Mutations in a 70-residue minibinder against a PaREP1 domain containing protein

The target was a PaREP1 domain containing protein from Thermoproteaceae.

Target sequence: MPLCSKWESLITWAEKGGNSYKALEFREKLVECIVYTATEKVKKKKLDEAEELLKYGKEVAKKFNIEELNFHIALLEKEISKIRQRRAQAQTK

Starting binder sequence: SNLFDNLSEEEQGELVREIISMVEEAKASGSPKIEDATMSVVAKLLDGIPDEALDRQAAKGNDVADVIAQ

Predicted complex (target, then binder):
């Protein structure tokens, strides 16, 4: 899954070069990319795609030690759960 | 704004190949200063390209993420 992989590559490059300032900037872009993309998938009710992206986001958060990303992932997982619950209730009609 | 959405498939491919060329030339220069400046420009260009488009280009052999990470 290459979603947001450009930012992973840029972080890797910056870290190899010892450029912590650019690594920080690219980490912020990576978080933005994952959170924005997952949010849009949730808005469009593409919940399986959103969950898949959030699994990738958890891997990325571990790889680059980005705790802020885990906070946003948790919020989006909660929203997905609410949507699935509403769908399940509607189906008992 | 998303400048990339106004490009044809051929133009999108040309842009991605140009970005790859920029990265390759900067790395080959042997200059950390040139590489740093180039990657700042590359990052701005990539910010305007959807990841799905980059994935399609990677399938065609234009894998900019791989070239950056080398």
């Amino acid at each position: 899954m290459p979603l947001c992989s450009k930012w992973e590559s840029l972080i890797t490059w910056a870290e190899k070069g010892g450029n912590s300032y650019k690594a920080l900037e690219f980490r912020e872009k990576l978080v933005e990319c994952i959170v924005y993309t997952a949010t849009e998938k949730v808005k469009k009710k593409k919940l399986d795609e959103a969950e898949e992206l959030l699994k990738y986001g958890k891997e990325v958060a571990k790889k680059f030690n980005i705790e802020e990303l885990n906070f946003h992932i948790a919020l989006l997982e909660k929203e997905i759960s609410k949507i699935r619950q509403r769908r399940a209730q509607a189906q008992t009609k | 704004s998303n400048l990339f959405d106004n490009l044809s498939e051929e133009e999108q491919g040309e842009l991605v190949r140009e970005i790859i060329s920029m990265v390759e030339e900067a790395k080959a220069s042997g200059s950390p200063k040139i590489e740093d400046a180039t990657m700042s420009v590359v990052a701005k260009l990539l910010d305007g390209i959807p990841d799905e488009a980059l994935d399609r280009q990677a399938a065609k052999g234009n894998d900019v993420a791989d070239v950056i990470a080398q």

All structures and all gains, losses and neutral outcomes described here were computed, not measured.

The first design carried E35L and was predicted to bind worse than the starting sequence. E35, in helix 2 of the binder, had rested against target W13 and formed a hydrogen bond with it. A leucine side chain cannot form that bond, which may explain the decline, although the mutant could not be placed reliably on the target.

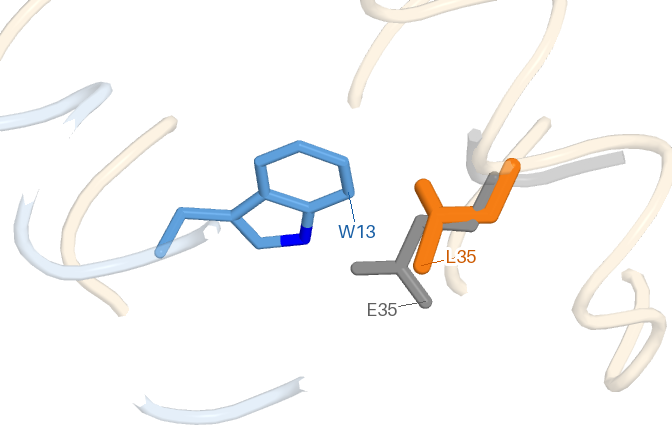
Binder mutation E35L beside target W13, with the old side chain in gray, the new one in orange and the target in blue. Throughout, dashed lines are the polar contacts of just the one model drawn; the discussion ignores those that don't recur across predictions.

S40W, also in helix 2, had a negative predicted effect. The small serine had been hydrogen-bonded to target K22. No dependable binding arrangement emerged with tryptophan, so loss of the hydroxyl and crowding by the large ring were only possible explanations.

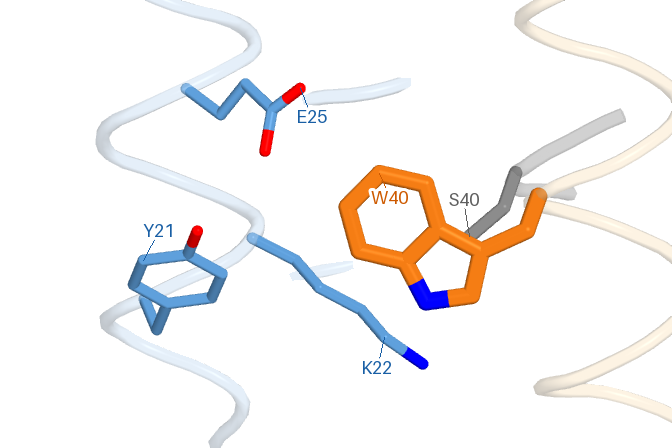
Binder mutation S40W with target Y21, K22 and E25.

With D36E+I49W, predicted binding was worse, and the starting sequence remained the working design. Binder D36 in helix 2 had lain against target K22, while the binder's loop residue I49 had a backbone hydrogen bond with target K6. Both mutations enlarged the side chain, but the resulting complex was uncertain and neither could be blamed individually.

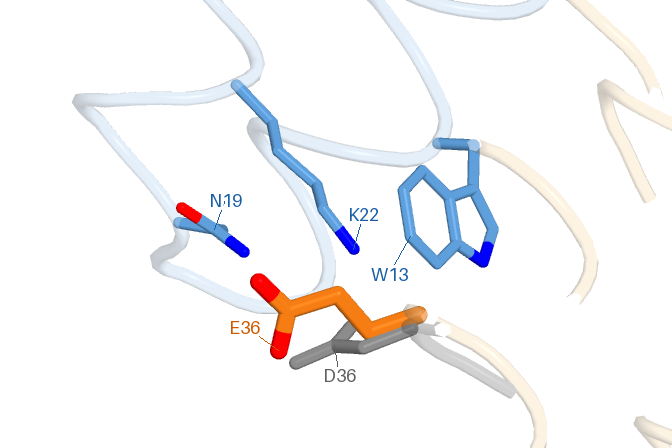
Binder mutation D36E, superimposed on the earlier design's pose, with target W13, N19 and K22.

The predicted effect of E35Q was positive, and this became the working design. Glutamine preserved both the hydrogen bond and the close contact with target W13, and binder V23, A26 and K27 now also met that tryptophan. Taken with E35L, this suggested that the position suited a neutral side chain still able to hydrogen-bond, perhaps because an amide is easier than a carboxylate to bury beside an aromatic ring.

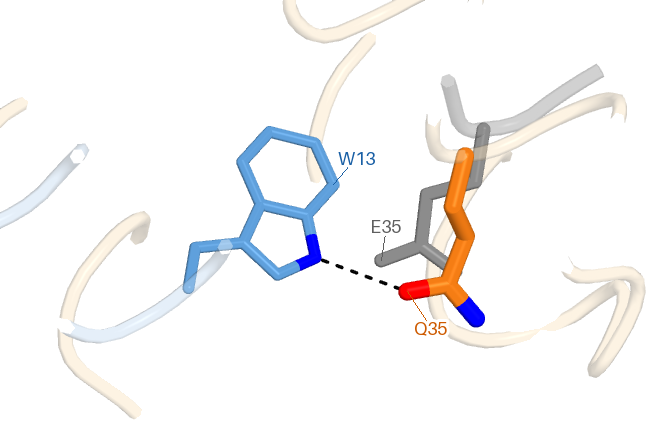
Binder mutation E35Q next to target W13.

Adding D36Q+D51F gave a design predicted to bind worse, and the pair was dropped. Binder position 36 exchanged a hydrogen bond to target N19 for one to target E28. In helix 3, binder D51 had touched target L3 and formed a salt bridge with target K6, whereas phenylalanine found no lasting partner. The binder also sat differently on the target. Losing the charge pair may have contributed, but the two mutations were not separated.

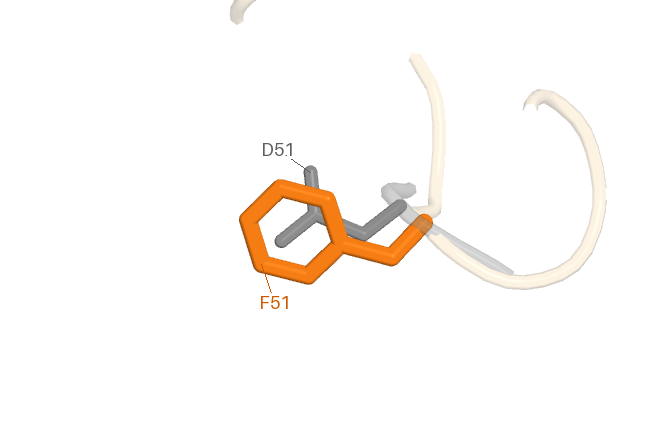
Binder mutation D51F, with the old binder superimposed on the new pose and no target residue near enough to draw.

S40W was then made in the E35Q background, where its predicted effect was again negative. This time the tryptophan was modelled lying against target K22 and E25, in place of the serine's hydrogen bond to K22. A bulky ring against these charged residues was apparently a poor exchange for a small polar contact.

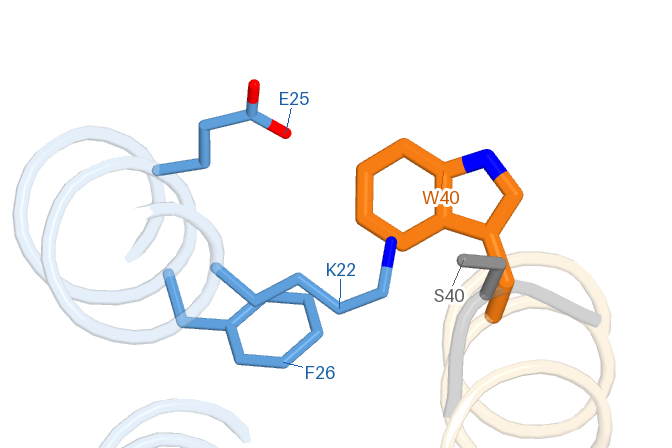
Binder mutation S40W with target K22, E25 and F26.

The loop mutation N62S was predicted to make the binder bind better and was carried forward. Neither asparagine nor serine made a persistent contact with the target here. Elsewhere, binder L54 gained contact with target M1, and binder D55 formed a hydrogen bond to the M1 backbone. The loop may have influenced how helix 3 met the target's N terminus, but no direct contact explained the gain.

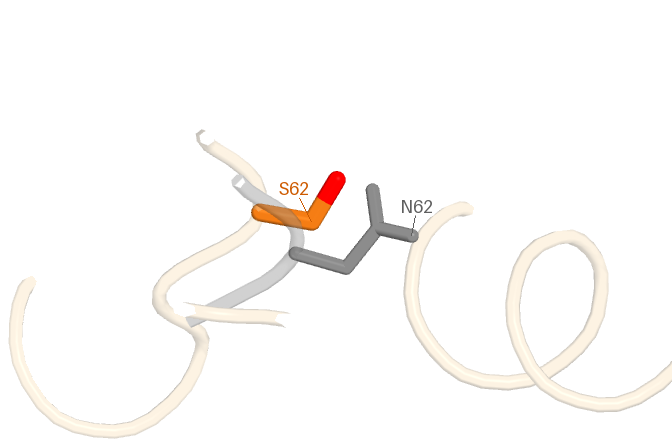
Binder mutation N62S, with no target residue close enough to be shown.

D47W+I49Y had a strongly negative predicted effect relative to the E35Q+N62S working design. Binder D47 in helix 2 had leaned on target W7 and paired with the positive charge of target K29, and binder I49 had supplied the backbone hydrogen bond with target K6. The double mutant had no well-defined position on the target. Removal of the salt bridge and the bulk of two aromatic rings were both plausible causes.

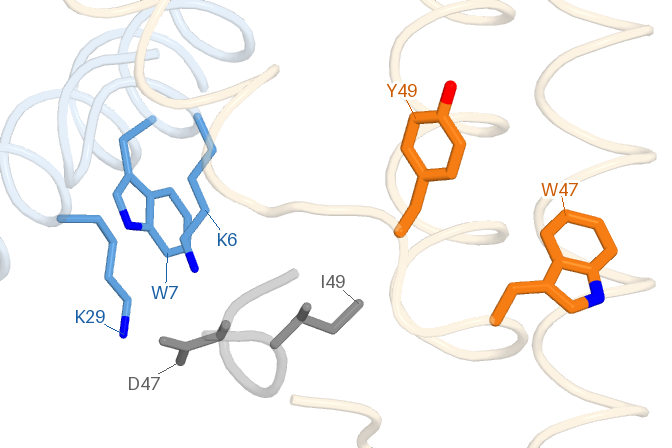
Binder mutations D47W+I49Y, overlaid on the earlier design's pose, with target K6, W7 and K29.

A design with D36M alone was predicted to bind far worse. The aspartate had been hydrogen-bonded to target N19, a role that the largely nonpolar methionine is poorly equipped to fill. This pointed to a need for polarity at binder position 36, although the mutant complex was too uncertain to show what the methionine did.

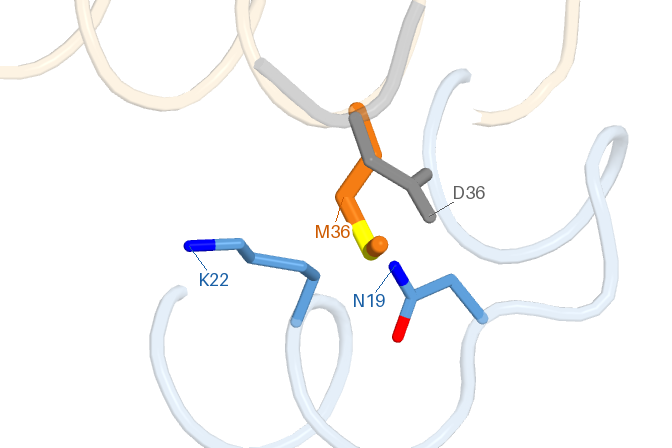
Binder mutation D36M, overlaid on the earlier design's pose, with target N19 and K22.

For D51G, the predicted effect was also large and negative. In the working design, binder D51 touched target L3, accepted a hydrogen bond from the backbone of target C4 and formed the salt bridge with target K6. Glycine removed the side chain behind these interactions and may also have loosened helix 3. No reliable complex was obtained, and D51 was retained.

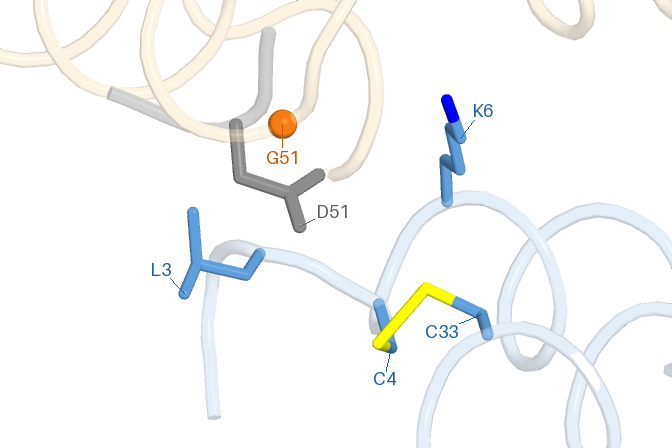
Binder mutation D51G with target L3, C4, K6 and C33.

D55N+A65I was predicted to bind better, and both mutations entered the working design. In helix 3, binder N55 stayed against target M1 but lacked the aspartate's hydrogen bond to its backbone. In helix 4, binder A65 had touched target M1 and made a backbone hydrogen bond with target S9, whereas isoleucine lay against target M1, S5 and K6. Binder D36 also gained a salt bridge with target K22, while binder L54 lost contact with M1. The larger nonpolar side chain at position 65 may have filled the space better, but its contribution was not isolated.

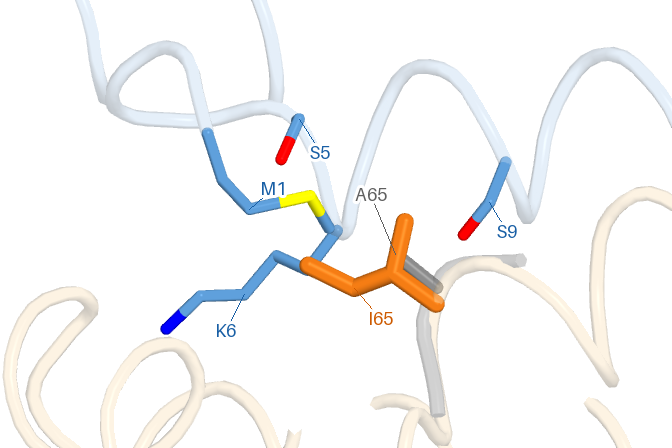
Binder mutation A65I with target M1, S5, K6 and S9.

G13S left predicted binding about the same and was not adopted. This position in binder helix 1 had no consistent contact with the target as either glycine or serine, in keeping with the neutral result.

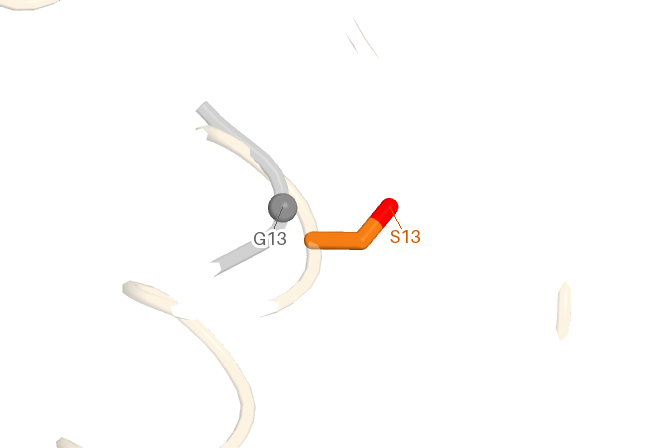
Binder mutation G13S, with no target residue within drawing range.

The A43R design was predicted to bind much worse. Binder A43, in helix 2, had set its methyl group against the aromatic target residues W7 and F26. A long, charged arginine probably could not be accommodated in that snug hydrophobic site, though the mutant's placement was too doubtful to confirm a clash.

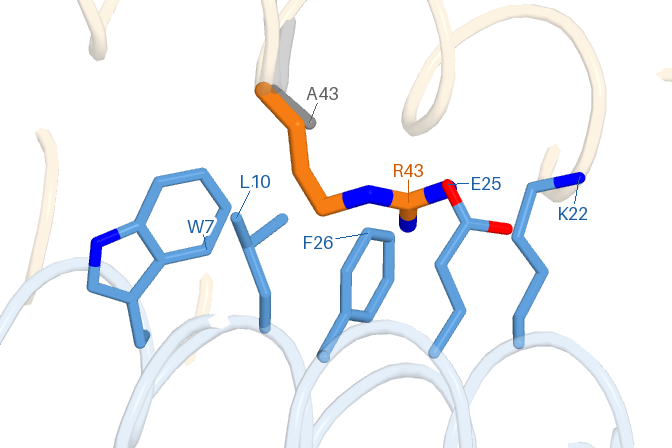
Binder mutation A43R, superimposed on the earlier design's pose, with target W7, L10, K22, E25 and F26.

A strongly negative predicted effect followed from M39F+E52Q. In binder helix 2, phenylalanine met the same target residues as methionine had, namely W13, A14, K22 and F26. However, the hydrogen bond from binder Q35 to target W13 and the salt bridge from binder D36 to target K22 disappeared. In helix 3, binder E52 had only grazed target L3, and glutamine held no stable contact. The rigid ring may have disturbed its neighbors where flexible methionine had fitted, but a contribution from E52Q could not be excluded.

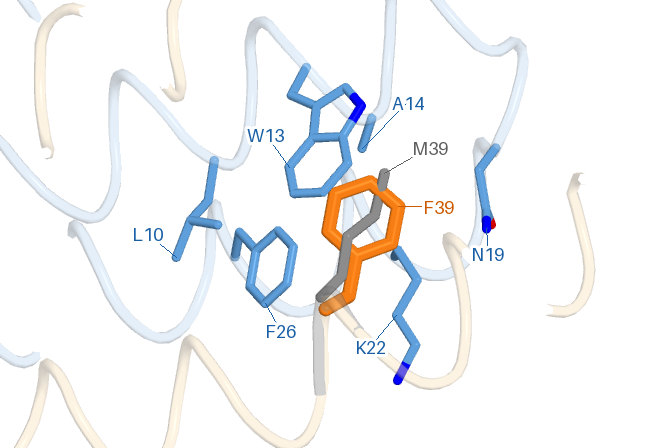
Binder mutation M39F with target L10, W13, A14, N19, K22 and F26.

I68S made predicted binding far worse and was discarded. From helix 4, binder I68 had nestled against target S9, L10 and W13. The small, polar serine would be expected to leave this largely hydrophobic patch poorly covered, and the mutant yielded no trustworthy binding mode.

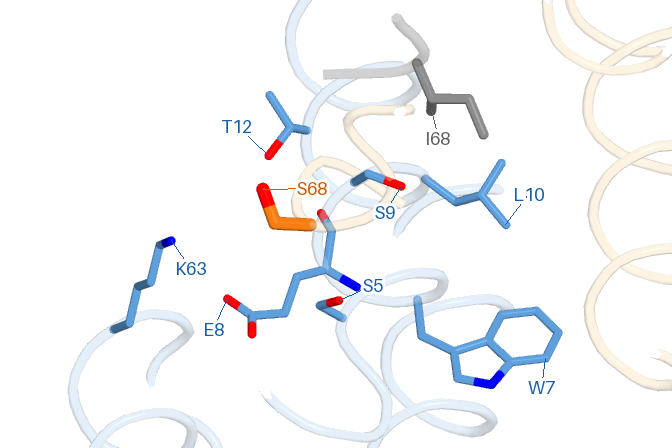
Binder mutation I68S, overlaid on the earlier design's pose, with target residues including W7, S9, L10 and T12.

V23I+A69S had a positive predicted effect, and both mutations were kept. In binder helix 1, isoleucine maintained the valine's contact with target W13. In helix 4, binder S69 kept the backbone hydrogen bond with target K16 but lost the alanine's contact with target S9. Binder E52 now settled against target L3 and formed a salt bridge with target K41, and binder N55 hydrogen-bonded to the backbone of target M1. In exchange, binder A26 and I65 lost contact with target W13 and S5, respectively, and binder D36 lost its salt bridge with target K22. The gains along helix 3 may have outweighed these losses, but neither mutation could be credited alone.

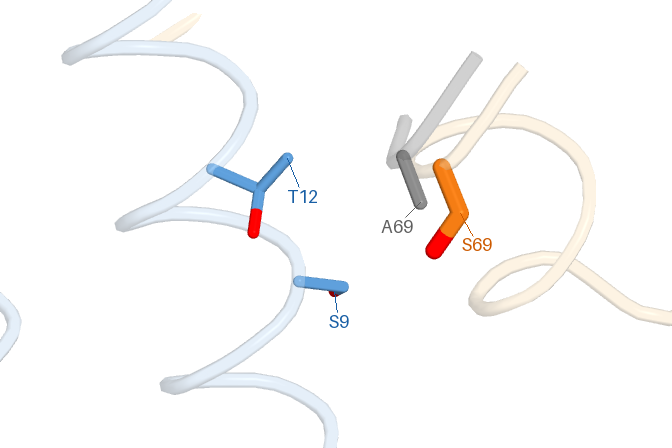
Binder mutation A69S with target S9 and T12.

The best design overall was therefore V23I+E35Q+D55N+N62S+A65I+A69S. It was predicted to bind far better than the starting design, and its interface was modelled with confidence.

Final binder sequence: SNLFDNLSEEEQGELVREIISMIEEAKASGSPKIQDATMSVVAKLLDGIPDEALNRQAAKGSDVIDVISQ

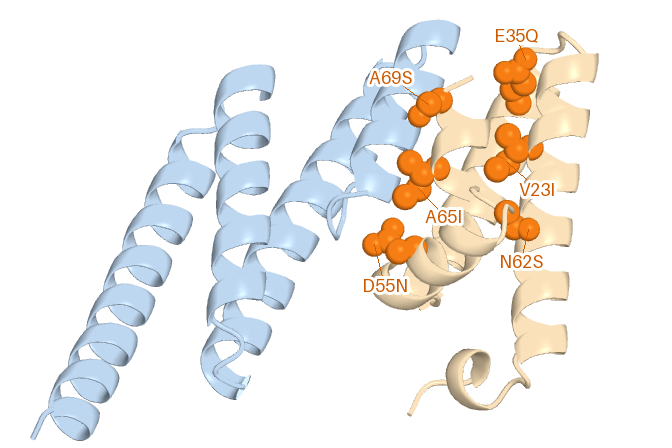
The whole final complex, with the target in pale blue, the binder in pale orange and the side chains that differ from the start as orange spheres.

Overall, the predictions favored a binder that covered the target's hydrophobic residues W7, L10, W13 and F26 with closely fitting, nonaromatic side chains. On the binder, this meant a small alanine at position 43, a branched isoleucine at 68 and, less certainly, a flexible methionine at 39. Target W13 was surrounded by binder I23, K27, Q35, T38, M39 and I68, and at position 35 a neutral amide was preferred to both glutamate and leucine.

Around this center, the predictions favored polar partners for the target's lysines and exposed backbone. Binder D47, D51 and E52 paired with target K29, K6 and K41, respectively, while the short binder side chains D36 and S40 hydrogen-bonded to target N19 and K22. Backbone hydrogen bonds tied binder L46 and I49 to target K6. Serine was favored at binder position 62 without a direct contact, and I23, N55, I65 and S69 were supported only as members of pairs. The binder changes to avoid, by these predictions, were a long charged residue at 43, a small polar one at 68, tryptophan at 40, methionine at 36 and glycine at 51. Aromatic residues at 39, 47, 49 and 51 also appeared only in designs predicted to bind worse, although each was accompanied by a second mutation.